Researcher: How does an antibody grip a surface where lysines and arginines surround a tyrosine and a histidine, mixing charge with rings that need close packing? That is the problem at this site on an XRE-family transcriptional regulator.

The target sequence is: MLDNRLVAPYFPPCHYLAMAGKSFRDRVLAEIKERNISKADLSRRSGVPYHAIDKFLKREGASTNADNARALANVLGLSVDDDQAYEELRELFYQLDEEQRKFLIASVRGLVG

The starting antibody Fv is: VH: EVQLVESGGGLIQPGGSLRLSCAASGLTLSDSAISWVRQAPGKGLEWVSVIFDSGSTDYADSVKGRFTISRDNSKNTLYLQMNSLRAEDTAVYYCARSGYDNESWGQGTLVTVSS VL: DIQMTQSPSSLSASVGDRVTITCQASQDISNYLNWYQQKPGKAPKLLIYDSDELQTGVPSRFSGSGSGTDFTFTISSLQPEDIATYYCQQEKNERLTFGQGTRLEIK

The predicted pose of the binder on its target:
Amino acid sequence: MLDNRLVAPYFPPCHYLAMAGKSFRDRVLAEIKERNISKADLSRRSGVPYHAIDKFLKREGASTNADNARALANVLGLSVDDDQAYEELRELFYQLDEEQRKFLIASVRGLVG
Amino acid sequence: EVQLVESGGGLIQPGGSLRLSCAASGLTLSDSAISWVRQAPGKGLEWVSVIFDSGSTDYADSVKGRFTISRDNSKNTLYLQMNSLRAEDTAVYYCARSGYDNESWGQGTLVTVSS
Amino acid sequence: DIQMTQSPSSLSASVGDRVTITCQASQDISNYLNWYQQKPGKAPKLLIYDSDELQTGVPSRFSGSGSGTDFTFTISSLQPEDIATYYCQQEKNERLTFGQGTRLEIK
Repeated sequence: MLDNRLVAPYFPPCHYLAMAGKSFRDRVLAEIKERNISKADLSRRSGVPYHAIDKFLKREGASTNADNARALANVLGLSVDDDQAYEELRELFYQLDEEQRKFLIASVRGLVG
Repeated sequence: EVQLVESGGGLIQPGGSLRLSCAASGLTLSDSAISWVRQAPGKGLEWVSVIFDSGSTDYADSVKGRFTISRDNSKNTLYLQMNSLRAEDTAVYYCARSGYDNESWGQGTLVTVSS
Repeated sequence: DIQMTQSPSSLSASVGDRVTITCQASQDISNYLNWYQQKPGKAPKLLIYDSDELQTGVPSRFSGSGSGTDFTFTISSLQPEDIATYYCQQEKNERLTFGQGTRLEIK
């Protein structure tokens, strides 16, 4: 029996929310752990040198060059540029009227919540 | 602290066999790429073999077919099985983890191949 | 395999001198080149990785530069404790080939 409080909005699976705002490095780490991909396998499949992958993944906050990032992203099915999705969302937001914007903010707050 | 300790070196006749061990502590061998590197007396460094976190391996042409690298994850120990030894295999053998921030080398173990 | 050619094979210098060692790869290795120091009876010690990155704890008088095929290792002011043999080593691929080494002595 539900009590008479409002039922929370439906949420997508938690692993999507846990990835929000994470760096490309952290998303690569999460993906290889989830899919049980070794650094050696990632190197073979991406063409990125093993030691470059190892250096990239060992250090919190590390970055890698654009060619390596694209190669890793292609193998793992990741987006390198999180800012592109934000820019698209921003552009869509400006096309909304005030009521639509309020609804979007509420929806996003629920997803984050 | 990461520590790699080689053992199993000694004097052996040409054509003989010897197994080197590298006991690791402070790191898990199955999470790393680990190599054997050798150095003949008075000579430079020569890469011999590597085993990766995946278990895949590679060998220098000079030892391919004669040497086998392997790892026992339960003992956290790396091995180099050396068969059909030749005088030119005489060297100090090091195990080493390549890794800029966590570079680690053992002290080496001497293998002498002589009649 | 990628061949690494190191020059010179030996040199002598005085304390305080600027010392330069070069390394040439047989093919483009980008910046995937390391420099090692080895003192007699000891295992090699990594000084420089990725051509120009100083390993933690290595004195700032050591530096490296270059990319592609031509690389340079420099000691800006030689110290007595720098007597050693120096090796370059490529990490472009898993077959970690080394240069033949440069023996450095103090005059």

Modeller: Every structure and outcome here comes from computation, not measurement. H: and L: mark the antibody's heavy and light chains, each numbered sequentially, and unprefixed residues belong to the target.

Researcher: What happens with H:D53S and H:S54Y in CDR-H2, plus H:D101Y in CDR-H3?

Modeller: That ranks far worse than the start, which remains the working design. H:D53 hydrogen-bonded to the backbone of K39 and A40, while H:S54 and H:D101 only grazed the target. The variant has no reliable placement, so lost backbone bonds are a possible cause only.

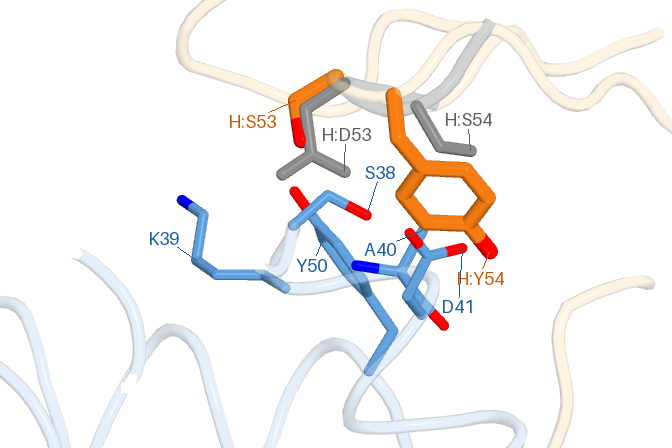
H:D53S and H:S54Y overlaid on the earlier pose near S38, K39, A40, D41 and Y50, with old side chains gray, new ones orange and target residues blue. Only one of the repeated predictions is pictured each time, with dashes for its possible hydrogen bonds; the text goes by what most predictions agree on, which may be fewer bonds.

Researcher: And H:D58Q, in CDR-H2?

Modeller: The modelled interaction gets stronger, and this becomes the working design. Neither side chain touches the target steadily, but nearby H:S56 gains a hydrogen bond to R44. Any benefit seems indirect.

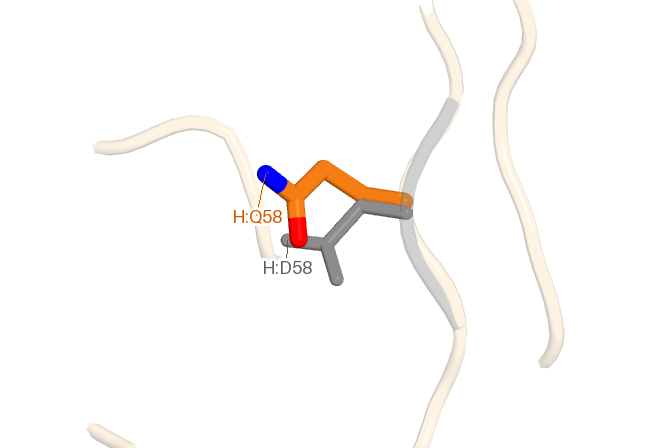
H:D58Q, with no target residue close enough to draw.

Researcher: How about H:D31H in CDR-H1 with H:D101T?

Modeller: The pair is predicted to destabilize the complex greatly and is dropped. H:D31 made a backbone hydrogen bond to K39, and H:D101 lay at the edge of K58 and R59. Removing acids beside basic residues may hurt, but the new pose is too uncertain to tell.

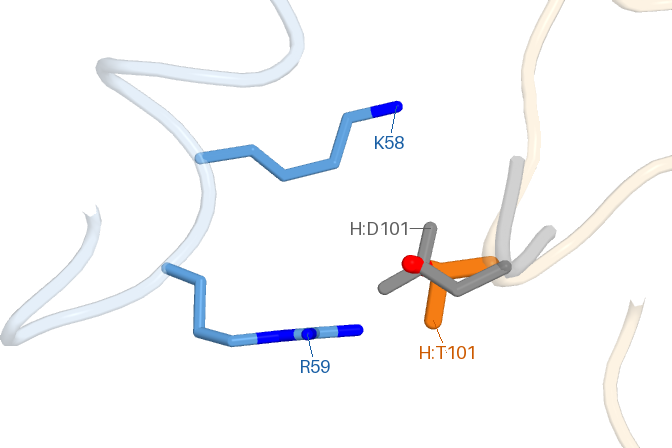
H:D101T overlaid on the earlier pose beside K58 and R59.

Researcher: What about L:Y32I in CDR-L1, with L:E91K and L:L96I in CDR-L3?

Modeller: This is expected to be a much weaker binder, so it is set aside. L:Y32 packed against P49 and A52 and hydrogen-bonded to N68. Isoleucine rests on P49 and H51 but has no hydroxyl for that bond. Positions L:91 and L:96 draw back from H51, the pose shifts, and H:Y100 loses its bond to the K55 backbone.

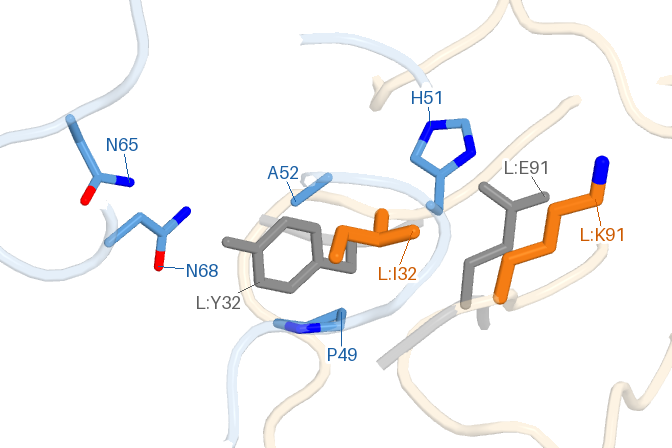
L:Y32I and L:E91K near P49, H51, A52, N65 and N68.

Researcher: What does H:S56T do?

Modeller: It ranks about the same, and serine stays. Threonine packs against R44 instead of hydrogen-bonding to it. L:Y49 gains packing on K55 while H:Y100 loses its backbone bond there, so the changes may cancel.

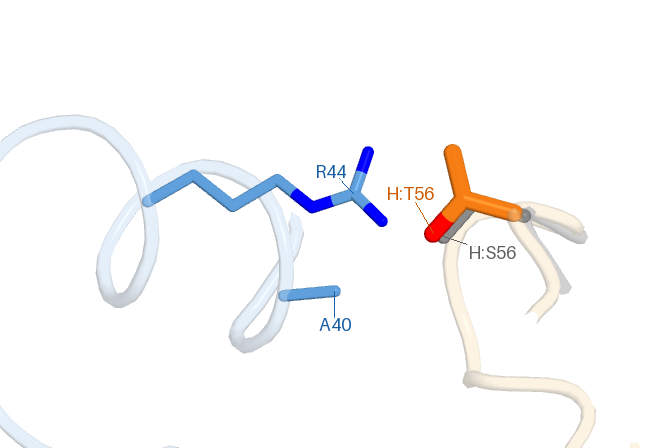
H:S56T beside A40 and R44.

Researcher: Next, H:A33Y in CDR-H1 and H:Y100F in CDR-H3?

Modeller: The modelled interaction gets weaker, and neither is kept. Position H:33 packs on Y50 either way. Without the hydroxyl, H:F100 still lies against K55 but loses the bond to its backbone and the packing on K58 and R59. A new bond from L:D50 to H51 apparently does not compensate.

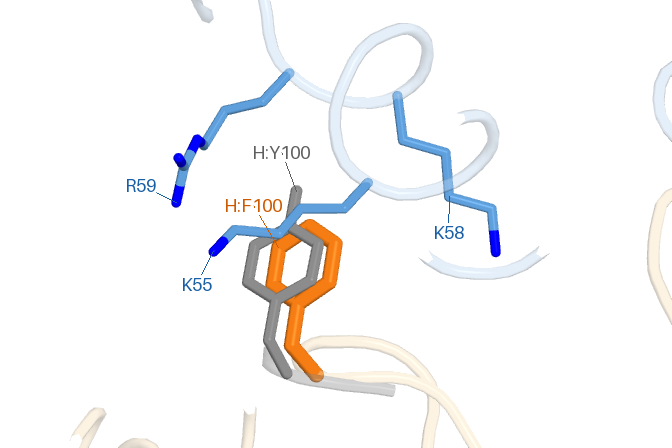
H:Y100F with K55, K58 and R59.

Researcher: And L:E91P with L:L96P?

Modeller: They rank far worse and are discarded. Position L:91 moves from H51 to P49, and L:96 loses its faint touch on H51. CDR-H3 gains contacts with H51, but H:D53 stops packing on K39, and the H:S56 and H:Y100 hydrogen bonds go. Prolines restrict the backbone, so a reshaped CDR-L3 may disturb the whole fit.

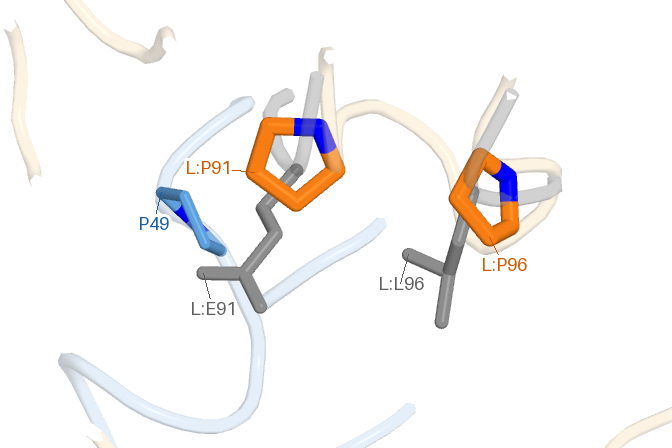
L:E91P and L:L96P near P49, with the old binder overlaid on the new pose.

Researcher: What comes of H:S54D together with H:N102D in CDR-H3?

Modeller: These are predicted to stabilize the complex, and both join the working design. Where serine only brushed the target, H:D54 hydrogen-bonds to S38 and forms a salt bridge with R44. H:D102 bridges to K58, whereas asparagine had no steady partner. Both acids suit this basic surface, though their shares cannot be separated.

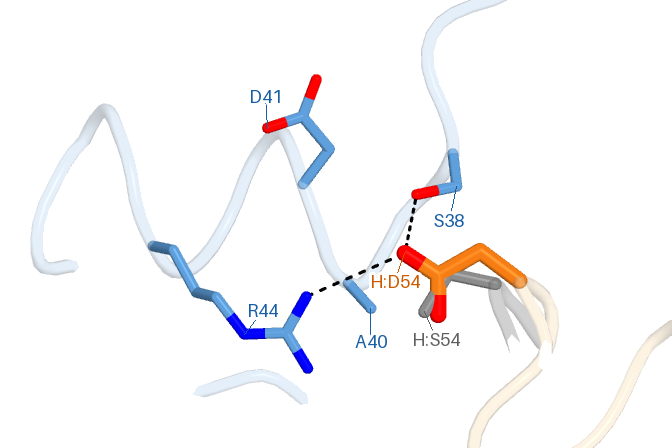
H:S54D near S38, A40, D41 and R44.

Researcher: How do H:G99R, H:Y100G and L:E91V fare?

Modeller: The result is expected to be a stronger binder, and all three carry forward. Glycine hardly reached K58, but H:R99 packs against it and forms a salt bridge with the target's D54, despite the like charge of K39 nearby. H:G100 gives up tyrosine's bonds to K55 and R59, and L:V91 loosens the contact with H51. H:D101 takes over the K58 bridge from H:D102, and H:D53 gains a bond to Y50. The glycine may let CDR-H3 rearrange its charges.

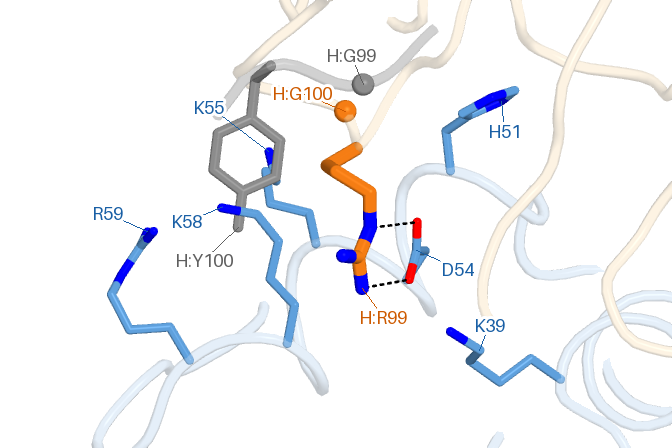
H:Y100G and H:G99R among target residues K39, H51, D54, K55, K58 and R59.

Researcher: What about H:G100L?

Modeller: The modelled interaction is essentially unchanged, so glycine stays. Leucine packs on K55, which glycine only skimmed, but H:D101 loses its salt bridges to K58 and R59. Packing appears to be traded for charge pairing.

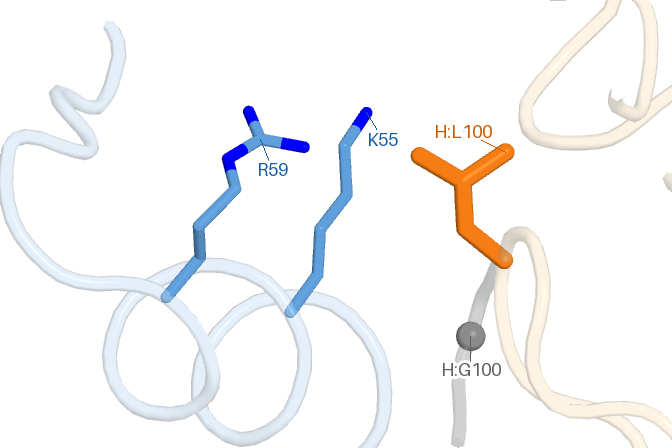
H:G100L near K55 and R59, with the old binder overlaid on the new pose.

Researcher: And the step with H:D53E, H:S56F and H:R99W?

Modeller: It ranks far worse and is not adopted. The longer H:E53 keeps the bonds to K39 and Y50 but misses the A40 backbone. H:F56 packs on R44 without serine's hydrogen bond, and H:W99 lies against Y50 and H51, giving up the bridge to the target's D54. Added rings seem poor substitutes for these polar links.

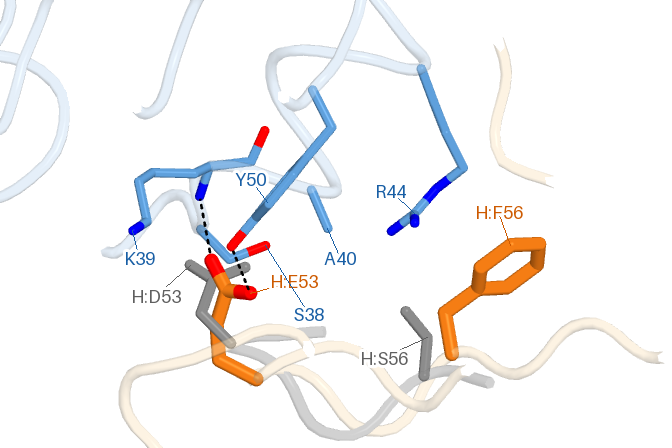
H:D53E and H:S56F with S38, K39, A40, R44 and Y50.

Researcher: What does L:K92Y do in CDR-L3?

Modeller: Predicted stability stays about level, and lysine remains. Either side chain merely brushes P49, and L:Y32 regains packing on A52 to no evident benefit.

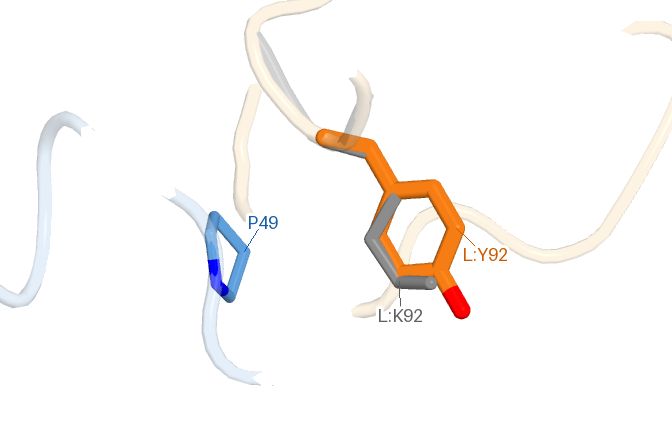
L:K92Y beside P49.

Researcher: How about H:S32W and H:A33Y in CDR-H1, with H:D54L?

Modeller: They are predicted to destabilize the complex severely and are left out. H:S32 and H:A33 sat by Y50, with H:A33 bonding to it through the backbone. Large rings might crowd that spot, and leucine cannot reproduce the polar links of H:D54 to S38 and R44. With no trustworthy pose, both explanations are tentative.

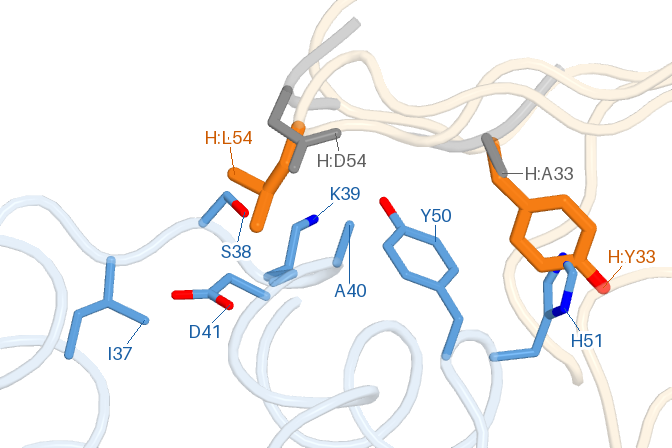
H:D54L and H:A33Y overlaid on the earlier pose near I37, S38, K39, A40, D41, Y50 and H51.

Researcher: What of H:F52W in CDR-H2, with H:R99M and H:D101F?

Modeller: This is expected to be a weaker binder, so the working design stands. Tryptophan covers A40 and Y50 as phenylalanine did. H:M99 packs on H51 and H:F101 on K55 and K58, but neither can form its predecessor's salt bridges. Those losses may matter, even though H:D102 picks up K58.

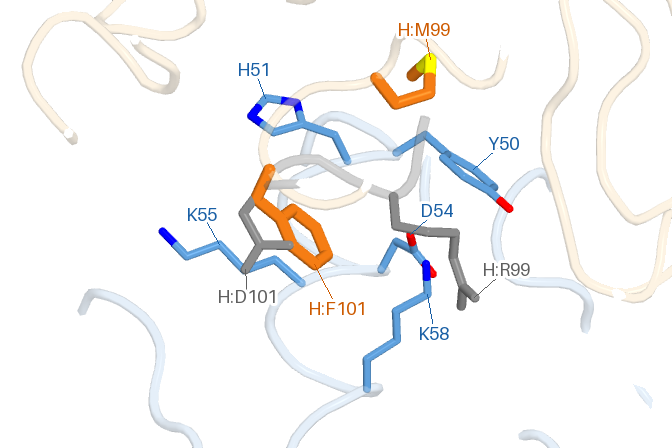
H:R99M and H:D101F near target residues Y50, H51, D54, K55 and K58, with the old binder overlaid on the new pose.

Researcher: And H:D54Y, H:S56P and L:Y32K?

Modeller: The modelled interaction gets much weaker, and none is retained. The old side chains bonded to S38, R44 and N68, so both antibody chains lose polar partners for the target. The variant cannot be placed with confidence, leaving the cause open.

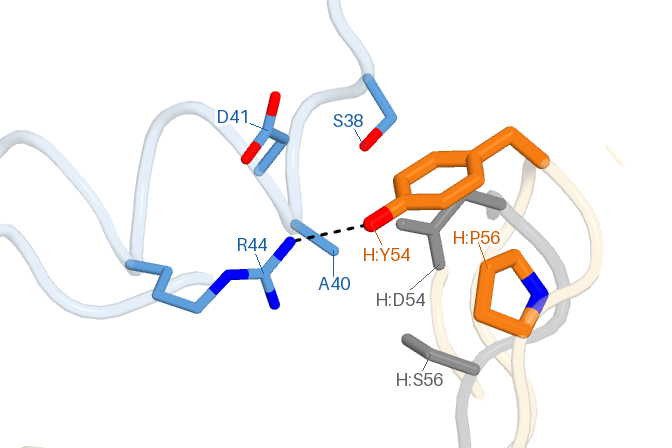
H:D54Y and H:S56P near S38, A40, D41 and R44.

Researcher: What happens with H:D53Y, H:R99S and L:K92R?

Modeller: That combination ranks far worse and is dropped. H:Y53 loses all of aspartate's steady contacts with K39, A40 and Y50, and H:D31 lets go of K39 too. H:S99 replaces the salt bridge with hydrogen bonds to the target's D54 and K58, while L:R92 reaches the G47 backbone and packs on P49. Losing the hold around K39 plausibly outweighs those new bonds.

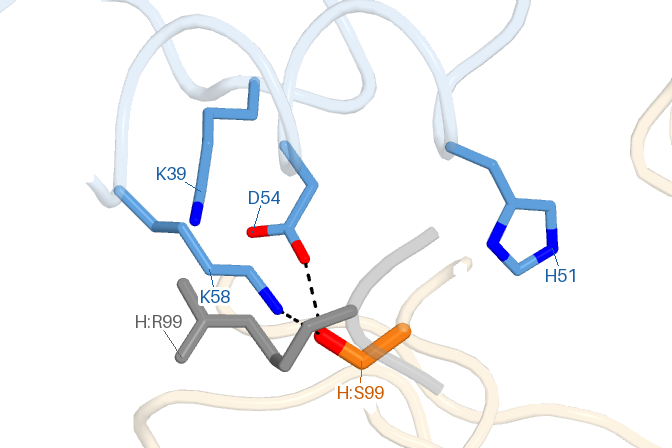
H:R99S with target residues K39, H51, D54 and K58.

Researcher: And H:S32L, H:F52R and L:V91Y?

Modeller: The variant is expected to be a far weaker binder and is not kept. H:L32 stays peripheral, H:R52 still packs on A40 and Y50, and L:Y91 settles against P49 and H51 as L:L96 loses H51. These contacts hardly explain so large a drop, though arginine may be unwelcome near K39 and R44.

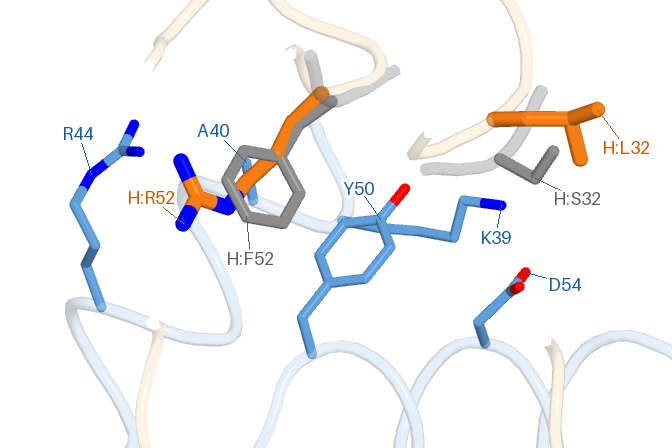
H:F52R and H:S32L near target residues K39, A40, R44, Y50 and D54.

Researcher: Which design comes out best overall?

Modeller: The one carrying H:S54D, H:D58Q, H:G99R, H:Y100G, H:N102D and L:E91V. It ranks far better than the start, and its predicted interface is confident.

Its sequence is: VH: EVQLVESGGGLIQPGGSLRLSCAASGLTLSDSAISWVRQAPGKGLEWVSVIFDDGSTQYADSVKGRFTISRDNSKNTLYLQMNSLRAEDTAVYYCARSRGDDESWGQGTLVTVSS VL: DIQMTQSPSSLSASVGDRVTITCQASQDISNYLNWYQQKPGKAPKLLIYDSDELQTGVPSRFSGSGSGTDFTFTISSLQPEDIATYYCQQVKNERLTFGQGTRLEIK

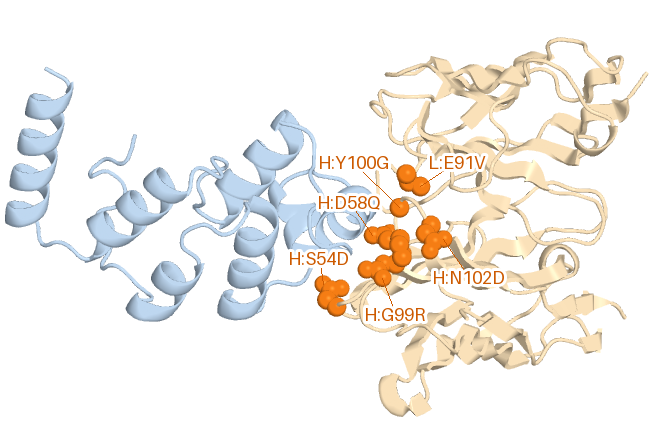
The final complex, with the target pale blue, the binder pale orange and side chains that differ from the start as orange spheres.

Researcher: So what does this target want from a binder?

Modeller: The predictions favor well-placed charges around a modest packed center. H:D53 holds the K39 and A40 backbone, while H:D54, H:S56 and L:E94 meet R44. H:D101 pairs with K58 and R59, L:D50 with K55, and H:R99 with the target's own acid, D54. Small H:A33 and aromatic H:F52 flank Y50, L:Y32 covers P49 and bonds to N68, and L:L96 packs on H51.

There is some freedom at H:100 and L:92, and threonine is tolerated at H:56. The predictions disfavor replacing the charged contacts with bulky or hydrophobic groups, enlarging the CDR-H1 residues by Y50, and adding prolines to CDR-L3. Those warnings come from combined swaps, so they apply to the patterns more firmly than to any single residue.